The target is a DUF559 domain-containing protein from Micrococcaceae, possibly a single domain of a longer chain.

Target sequence: MAGHRLRLRDGDLVEIDGVLLTSIARTWVDLATMLPMDDLIVSGDAIISEHSRSFAPRKAMVPLAELREFVAKANGIHGVRKARLALESLRVGVDSPPETRLRLMLDDAGLPEFLPDYPVEDILGRPVWTDLGCPQYRTCLEYDGEHHLAPEQQAIDAYRDQRVSEAGWRQVKINRIDMGRGPDWVVSRVAQALRKQGWSC

Starting binder, a 119-residue nanobody: QVQLVESGGGLVQAGGSLRLSCAASGSISSNSVAGWYRQAPGKQRELVATITGDDVTFYADSVKGRFTISRDNAKNTVYLQMNSLKPEDTAVYYCRHMSRYGGEEYDYWGQGTQVTVSS

Modelled complex:
Amino acid sequence: MAGHRLRLRDGDLVEIDGVLLTSIARTWVDLATMLPMDDLIVSGDAIISEHSRSFAPRKAMVPLAELREFVAKANGIHGVRKARLALESLRVGVDSPPETRLRLMLDDAGLPEFLPDYPVEDILGRPVWTDLGCPQYRTCLEYDGEHHLAPEQQAIDAYRDQRVSEAGWRQVKINRIDMGRGPDWVVSRVAQALRKQGWSC
Amino acid sequence: QVQLVESGGGLVQAGGSLRLSCAASGSISSNSVAGWYRQAPGKQRELVATITGDDVTFYADSVKGRFTISRDNAKNTVYLQMNSLKPEDTAVYYCRHMSRYGGEEYDYWGQGTQVTVSS
């Protein structure tokens, strides 16, 4: 068993079933010394997520405001400068790591920012919730993981897609196969949609 | 249940400023998308500005550079700072919060506050 020496501060420990553990906020800062920036951001998005799109959502493990406050007070902890940089890239509303990786992939390519869990307004002003949205160019993304939908869900999705289209938004559906083809493929599909919506790069 | 209460509207001369506030009287998800909308007499309601729970903002072209949306989640309050006001900014201004949680969607509107800009 390899031991690690860490300096612990007030608020760095919690007790669960009689065992002292580092808090989730402290653990995330400690991981900054071990993870690449993208993986740190993926883990941070997961920590702050309520899984709001799930039928069985849960409260965030650490709300974003609390994570920000912890990191602001964490001077002298190894990894804190990297954690502060990662905080600027965290977004609430993410339901899975592939959504974060998609967002970061597009940002790395210099595309306009896509925001998680974004409501598109239909022609009646009603919100249609999308996985990622770019309101500047009325472009949204849906991450469709891996499973074929039941016929009833396909009809619901088709109606939802119609409301998005009628509002003048362009939707791009990205799945696991698309992600597996790599960033050049995904970025080119999203960039094409953005250009059709007036993006001039 | 959530109620949104706007304040800060009124009469102001062209070139002046107003700051609108929208206080929520209940629990609002930190992931809500808040916004300001306006409706002039005889016109459709239009989006003015939105702000995400992460403080990312979007503005209608007609107000960009003059209006600033902000939010204070600790106070459950959303603000609209309106500078360099023009007579065409005259409208009823509405606050809105949109969110989803557990398969449910939430869409709250305020009752509106009048902004009148005289020439």

The site centres on target strands bearing Pro119, Glu121 and Trp129, flanked by loops around Glu50–Pro57, Arg91–Val92 and Leu115–Asp117. Numbering is sequential along each chain, not by an antibody scheme. All structures and all effects of sequence changes are inferred by computation, and none is measured. Each candidate carries two binder swaps and is compared with the template, the best design up to that point.

## Candidate 1

Thr50Ile with Asp54Asn tightens the predicted hold on the target. Both sit in CDR2. Ile50, like the threonine, only grazes target Tyr118, while Asn54 keeps the aspartate's packing on target Arg91 and Val92 and its hydrogen bond to the Val92 backbone. The unchanged contacts do not explain the gain. Both swaps enter the template.

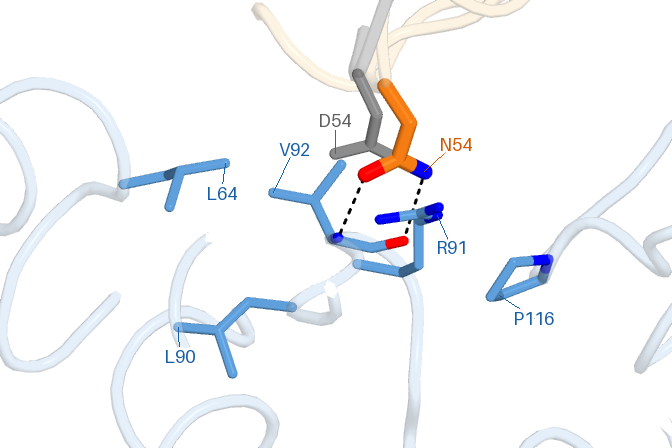
Asp54Asn near target Arg91 and Val92, with the old side chain gray, the new one orange and target residues blue. Each close-up shows one of several predicted models, with close polar atoms joined by dashes; the text goes by what most predictions agree on, which may be fewer bonds.

## Candidate 2

With Asn54His and Ser99Phe, predicted binding goes down. His54 keeps the backbone hydrogen bond but no longer packs on target Val92. In CDR3, Phe99 stays as marginal to target Trp129 as the serine was. Further along that loop, Tyr101 leaves target Pro57 and Gly102 loses its backbone bond to target Ser52, suggesting that the added bulk disturbs CDR3. The template stands.

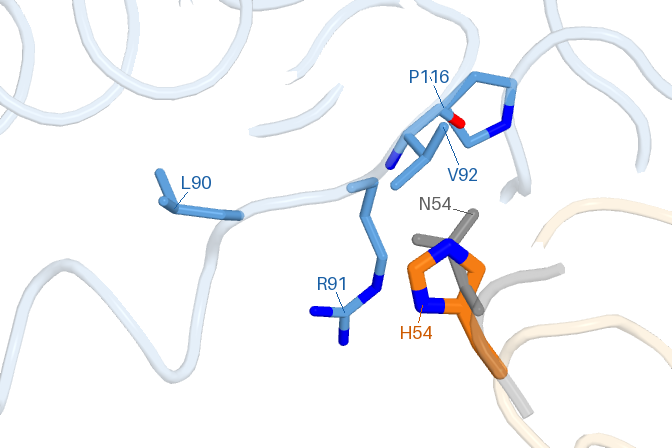
Asn54His beside target Arg91 and Val92.

## Candidate 3

The binder with Val33Phe and Asn54Ser is a stronger predicted hit than the template. In CDR1, Val33 reached only target Pro119, whereas the phenyl ring also covers Asp117, Tyr118 and Trp129, plausibly filling space left by the valine. Ser54 gives up packing on target Val92 but still bonds to its backbone, and its own backbone now bonds to target Arg68. Binder Asp55 gains a salt bridge to Arg68, Ile50 settles against target Tyr118, and Val56 reaches target Arg91. Both swaps are kept, though their shares of the gain cannot be separated.

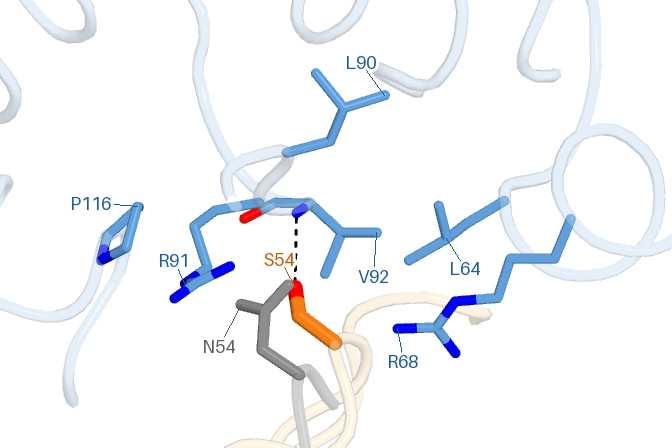
Asn54Ser among target Arg68, Arg91 and Val92.

## Candidate 4

Predicted binding under Ser29Leu and Thr52Ser is improved. CDR1 position 29 trades a hydrogen bond to target Glu50 for a glancing contact, and binder position 52 remains at the fringe of target Leu115. Any benefit therefore seems indirect: Phe33 exchanges target Trp129 for Leu115, Val56 reaches target Glu113, and Asp107 meets target Pro127. This candidate becomes the template.

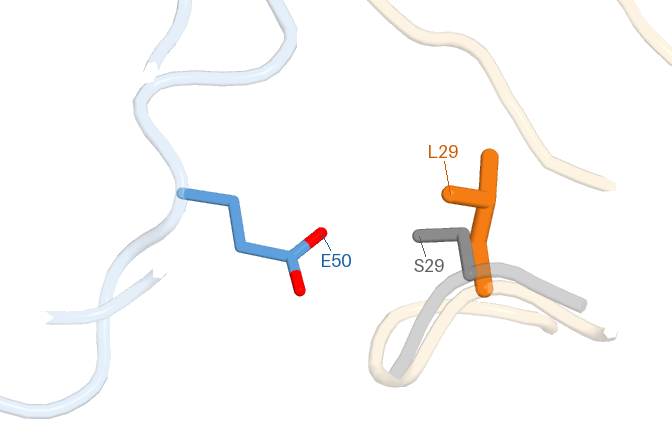
Ser29Leu near target Glu50.

## Candidate 5

Ile50Thr with Tyr101Lys may render the binder less potent, according to the prediction. Thr50 loses the packing on target Tyr118. Lys101 forms a salt bridge with target Glu50, but forfeits the tyrosine's broad contact with Glu50, Ser52 and Pro57. Phe33 also slips off target Leu115 and Asp117, and Asn31 loses a hydrogen bond to target Ser52. An exposed ion pair seems poor compensation for these losses, and neither swap is kept.

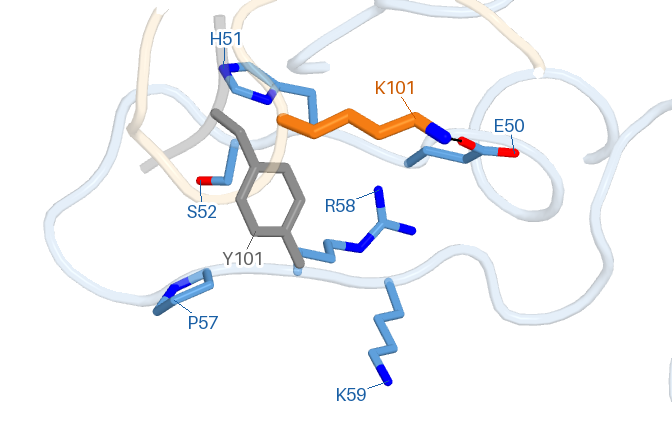
Tyr101Lys near target Glu50, Ser52 and Pro57.

## Candidate 6

The Phe33His, Ser54Phe variant is predicted to bind far less strongly. No reliable binding arrangement emerges, so new contacts cannot be assigned. Histidine is more polar than the ring that lay over target Leu115, Tyr118 and Pro119, and phenylalanine may be too large for the serine's place between target Arg68 and Val92. Both explanations are conjecture, and the template is retained.

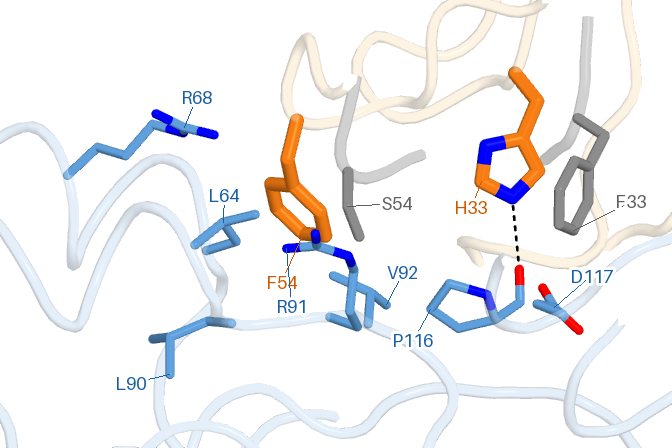
Ser54Phe and Phe33His with target Arg68, Arg91, Val92 and Asp117.

## Candidate 7

Phe33Val with Ser54Glu leaves the modelled hold much looser. Val33 again touches only target Pro119. Glu54 packs on target Arg91 and Val92 and keeps the bond to the Val92 backbone, but the link to Arg68 disappears, and no salt bridge forms with either arginine. Asn31 also releases target Ser52. This near reversal of candidate 3 supports pairing a ring at 33 with a small residue at 54, and it is discarded.

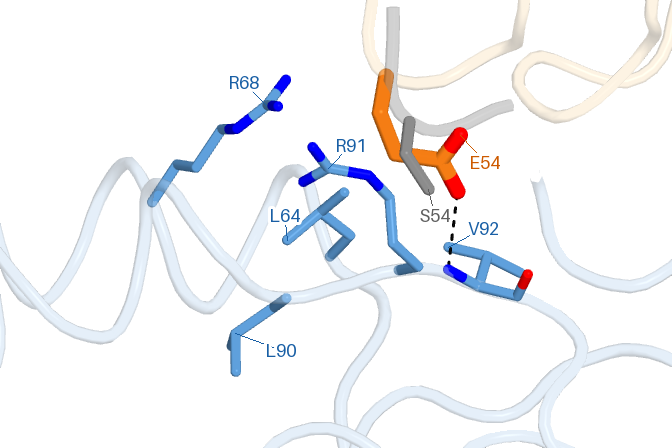
Ser54Glu among target Arg68, Arg91 and Val92.

## Candidate 8

With Val56Tyr and Asp107Gln, computed binding goes down. In CDR2, Tyr56 keeps target Glu113 and Leu115 but loses Arg91, so the larger side chain buys no new partner. In CDR3, Gln107 only brushes target Pro127, against which the aspartate rested. Either loss could matter, and the template is unchanged.

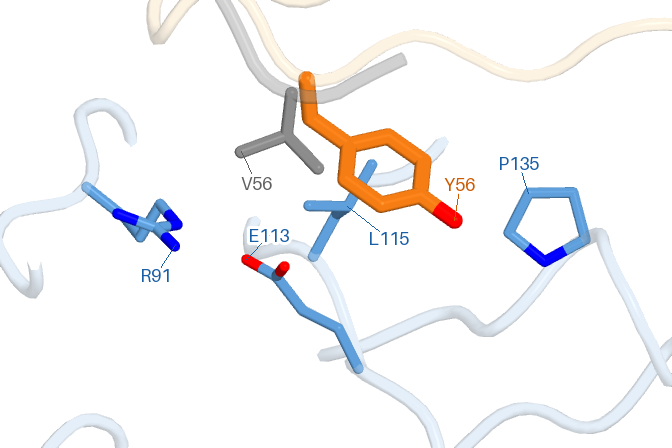
Val56Tyr near target Arg91, Glu113 and Leu115.

## Candidate 9

The binder with Gly53Ala and Tyr101Trp is predicted to be a hit comparable to the template. In CDR2, the new methyl group turns a faint contact with target Val92 into packing. Trp101 preserves the tyrosine's contacts with target Glu50, Ser52 and Pro57 and adds Arg58. Either aromatic ring appears to suit this loop, but the extra contact brings no clear gain, and the swaps are not adopted.

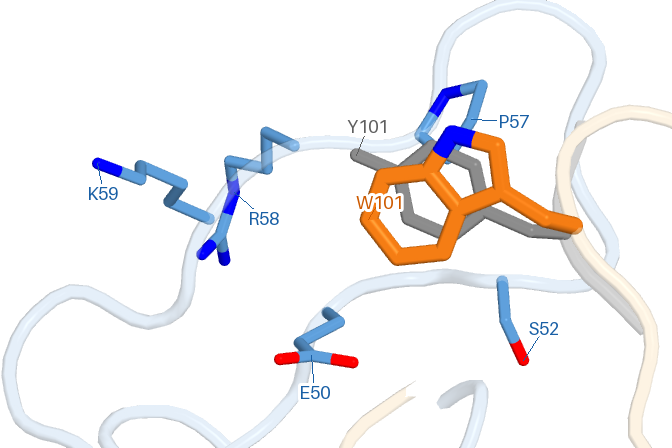
Tyr101Trp against target Glu50, Ser52, Pro57 and Arg58.

## Candidate 10

Predicted binding under Met98Trp and Tyr101Arg is severely impaired. In CDR3, Trp98 keeps target Pro119 and exchanges Pro127 for Tyr118 and Trp129. Arg101, like the earlier lysine, pairs with target Glu50 but abandons Ser52 and Pro57. Binder Arg45 gains a salt bridge to target Glu121, yet CDR1 loses its hydrogen bonds to target Glu50 and Ser52 and its contact with Leu115. The bulky indole may shift the binder's seating. Both swaps are dropped.

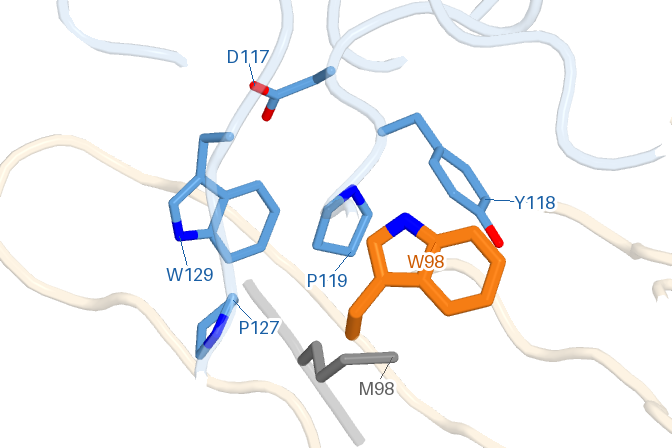
Met98Trp among target Tyr118, Pro119, Pro127 and Trp129.

## Candidate 11

Ile50Leu with Ser52Arg is expected to render the binder far less potent. The modelled complex has no dependable pose. In the template, Ile50 rests on target Tyr118 and binder Ser52 lies just off target Leu115. A long, charged arginine could crowd that nonpolar patch, although the leucine may also contribute. The template stands.

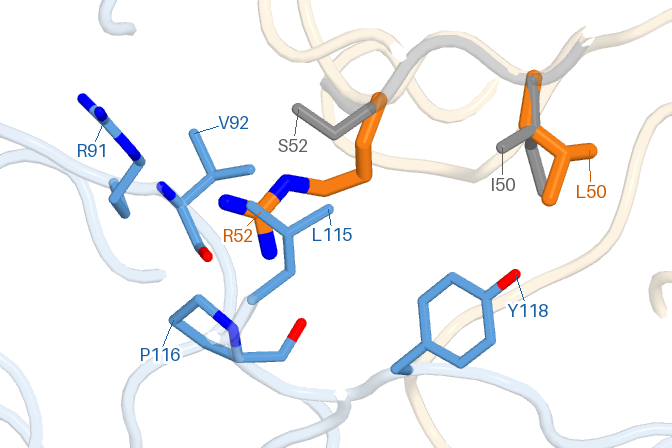
Ser52Arg and Ile50Leu, laid onto the template's pose, near target Leu115 and Tyr118.

## Candidate 12

The Ile50Leu, Asp107Arg variant probably binds much less strongly, as modelled. Leu50 still packs on target Tyr118. Arg107 keeps target Pro127 but also presses against Arg126, where like charges may repel. Asn31 loses target Ser52, and Met98 loses Pro127. Since leucine at 50 features in both this drop and the last, the arginine cannot be blamed alone. Neither swap is kept.

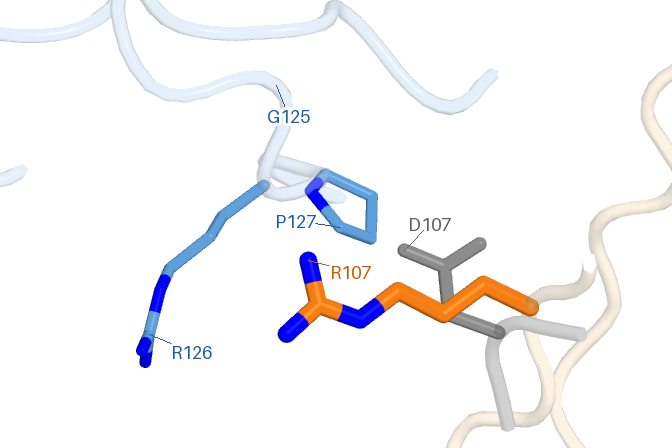
Asp107Arg beside target Arg126 and Pro127.

## Candidate 13

Ile50Thr with Glu105Asp leaves the predicted hold looser. Thr50 again has no stable partner. In CDR3, the shorter Asp105 hydrogen-bonds to target Trp129 instead of packing on it. Phe33 loses target Asp117, and both Met98 and Asp107 leave target Pro127. Together with candidates 1 and 5, this points toward isoleucine over threonine at 50, and the template is retained.

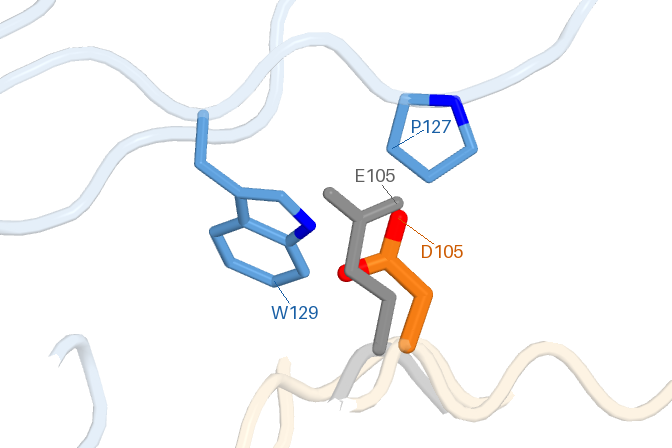
Glu105Asp near target Pro127 and Trp129.

## Candidate 14

With Asn31Leu and Glu105Val, predicted binding goes down. In CDR1, Leu31 packs on target Glu50 and Val92, but its side chain cannot supply the asparagine's hydrogen bond to target Ser52. Val105 still lies on target Trp129. Binder Phe33, Val56 and Met98 lose target Leu115, Glu113 and Pro127, respectively. The lost hydrogen bond may have helped to position the binder. The swaps are set aside.

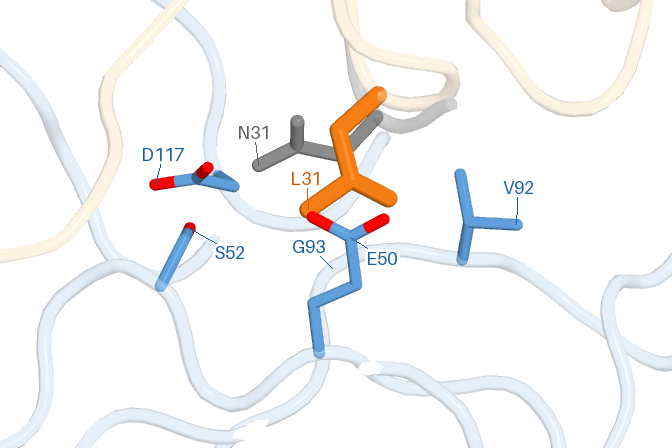
Asn31Leu among target Glu50, Ser52 and Val92.

## Candidate 15

The binder with Val56Ser and Met98Leu is a comparable hit to the template in the prediction. Ser56 gives up target Arg91, keeps Leu115 and hydrogen-bonds to Glu113. Leu98 preserves the methionine's packing on target Pro119 and Pro127 and adds Trp129. Glu105 takes over target Pro127 from Asp107 and bonds to Trp129. These exchanges appear to balance, and the template is unchanged.

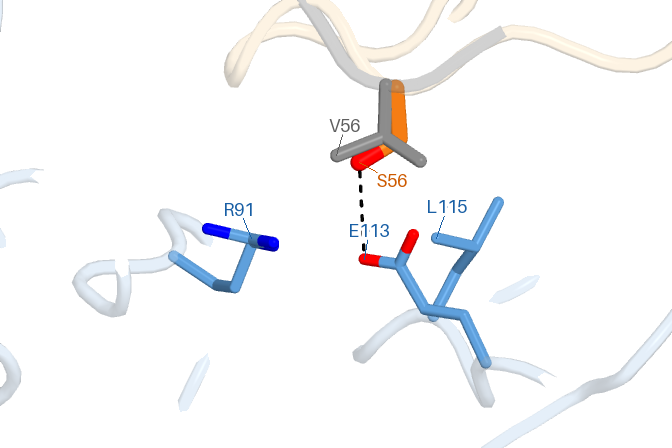
Val56Ser near target Arg91, Glu113 and Leu115.

## Resulting design

The best design is candidate 4, which carries Ser29Leu, Val33Phe, Thr50Ile, Thr52Ser and Asp54Ser. Its interface is modelled with confidence, and its predicted binding is far better than that of the starting nanobody.

Final sequence: QVQLVESGGGLVQAGGSLRLSCAASGSILSNSFAGWYRQAPGKQRELVAIISGSDVTFYADSVKGRFTISRDNAKNTVYLQMNSLKPEDTAVYYCRHMSRYGGEEYDYWGQGTQVTVSS

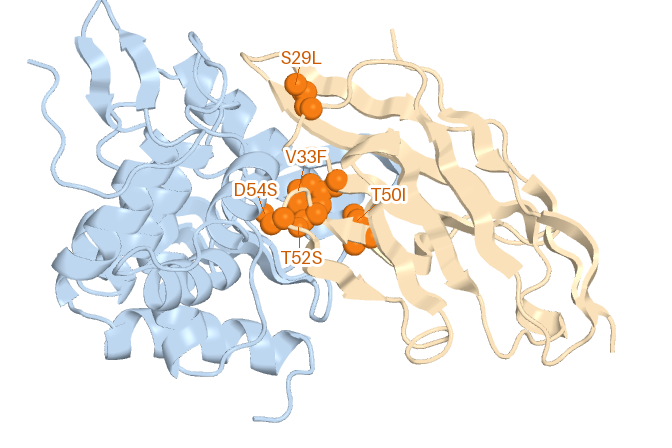
The final complex, with the target pale blue, the binder pale orange and side chains that differ from the start as orange spheres.

Because swaps come in pairs, preferences at single positions are inferences. The predictions favor a nonpolar core, with binder Phe33 over target Leu115–Pro119, Ile50 against Tyr118, and methionine or leucine at 98 on the prolines at 119 and 127. Binder position 101 appears to need an aromatic ring along the target's Glu50–Pro57 loop. At 54 they favor a small polar residue that bonds to the target Val92 backbone and lets Asp55 reach target Arg68, while 56 tolerates valine or serine.

Polar contacts surround this core: binder Ser30 and Asn31 bond to target Glu50 and Ser52, Tyr37 and Arg96 to target Glu121, and Arg100 to target Asp117. Of these binder residues, only Asn31 is varied. The predictions also favor keeping Glu105 on target Trp129 and Asp107 on target Pro127. They disfavor designs with bulky residues at 52, 54, 56 or 98, threonine or leucine at 50, or a positive charge at 101 or 107, even where it forms a new salt bridge.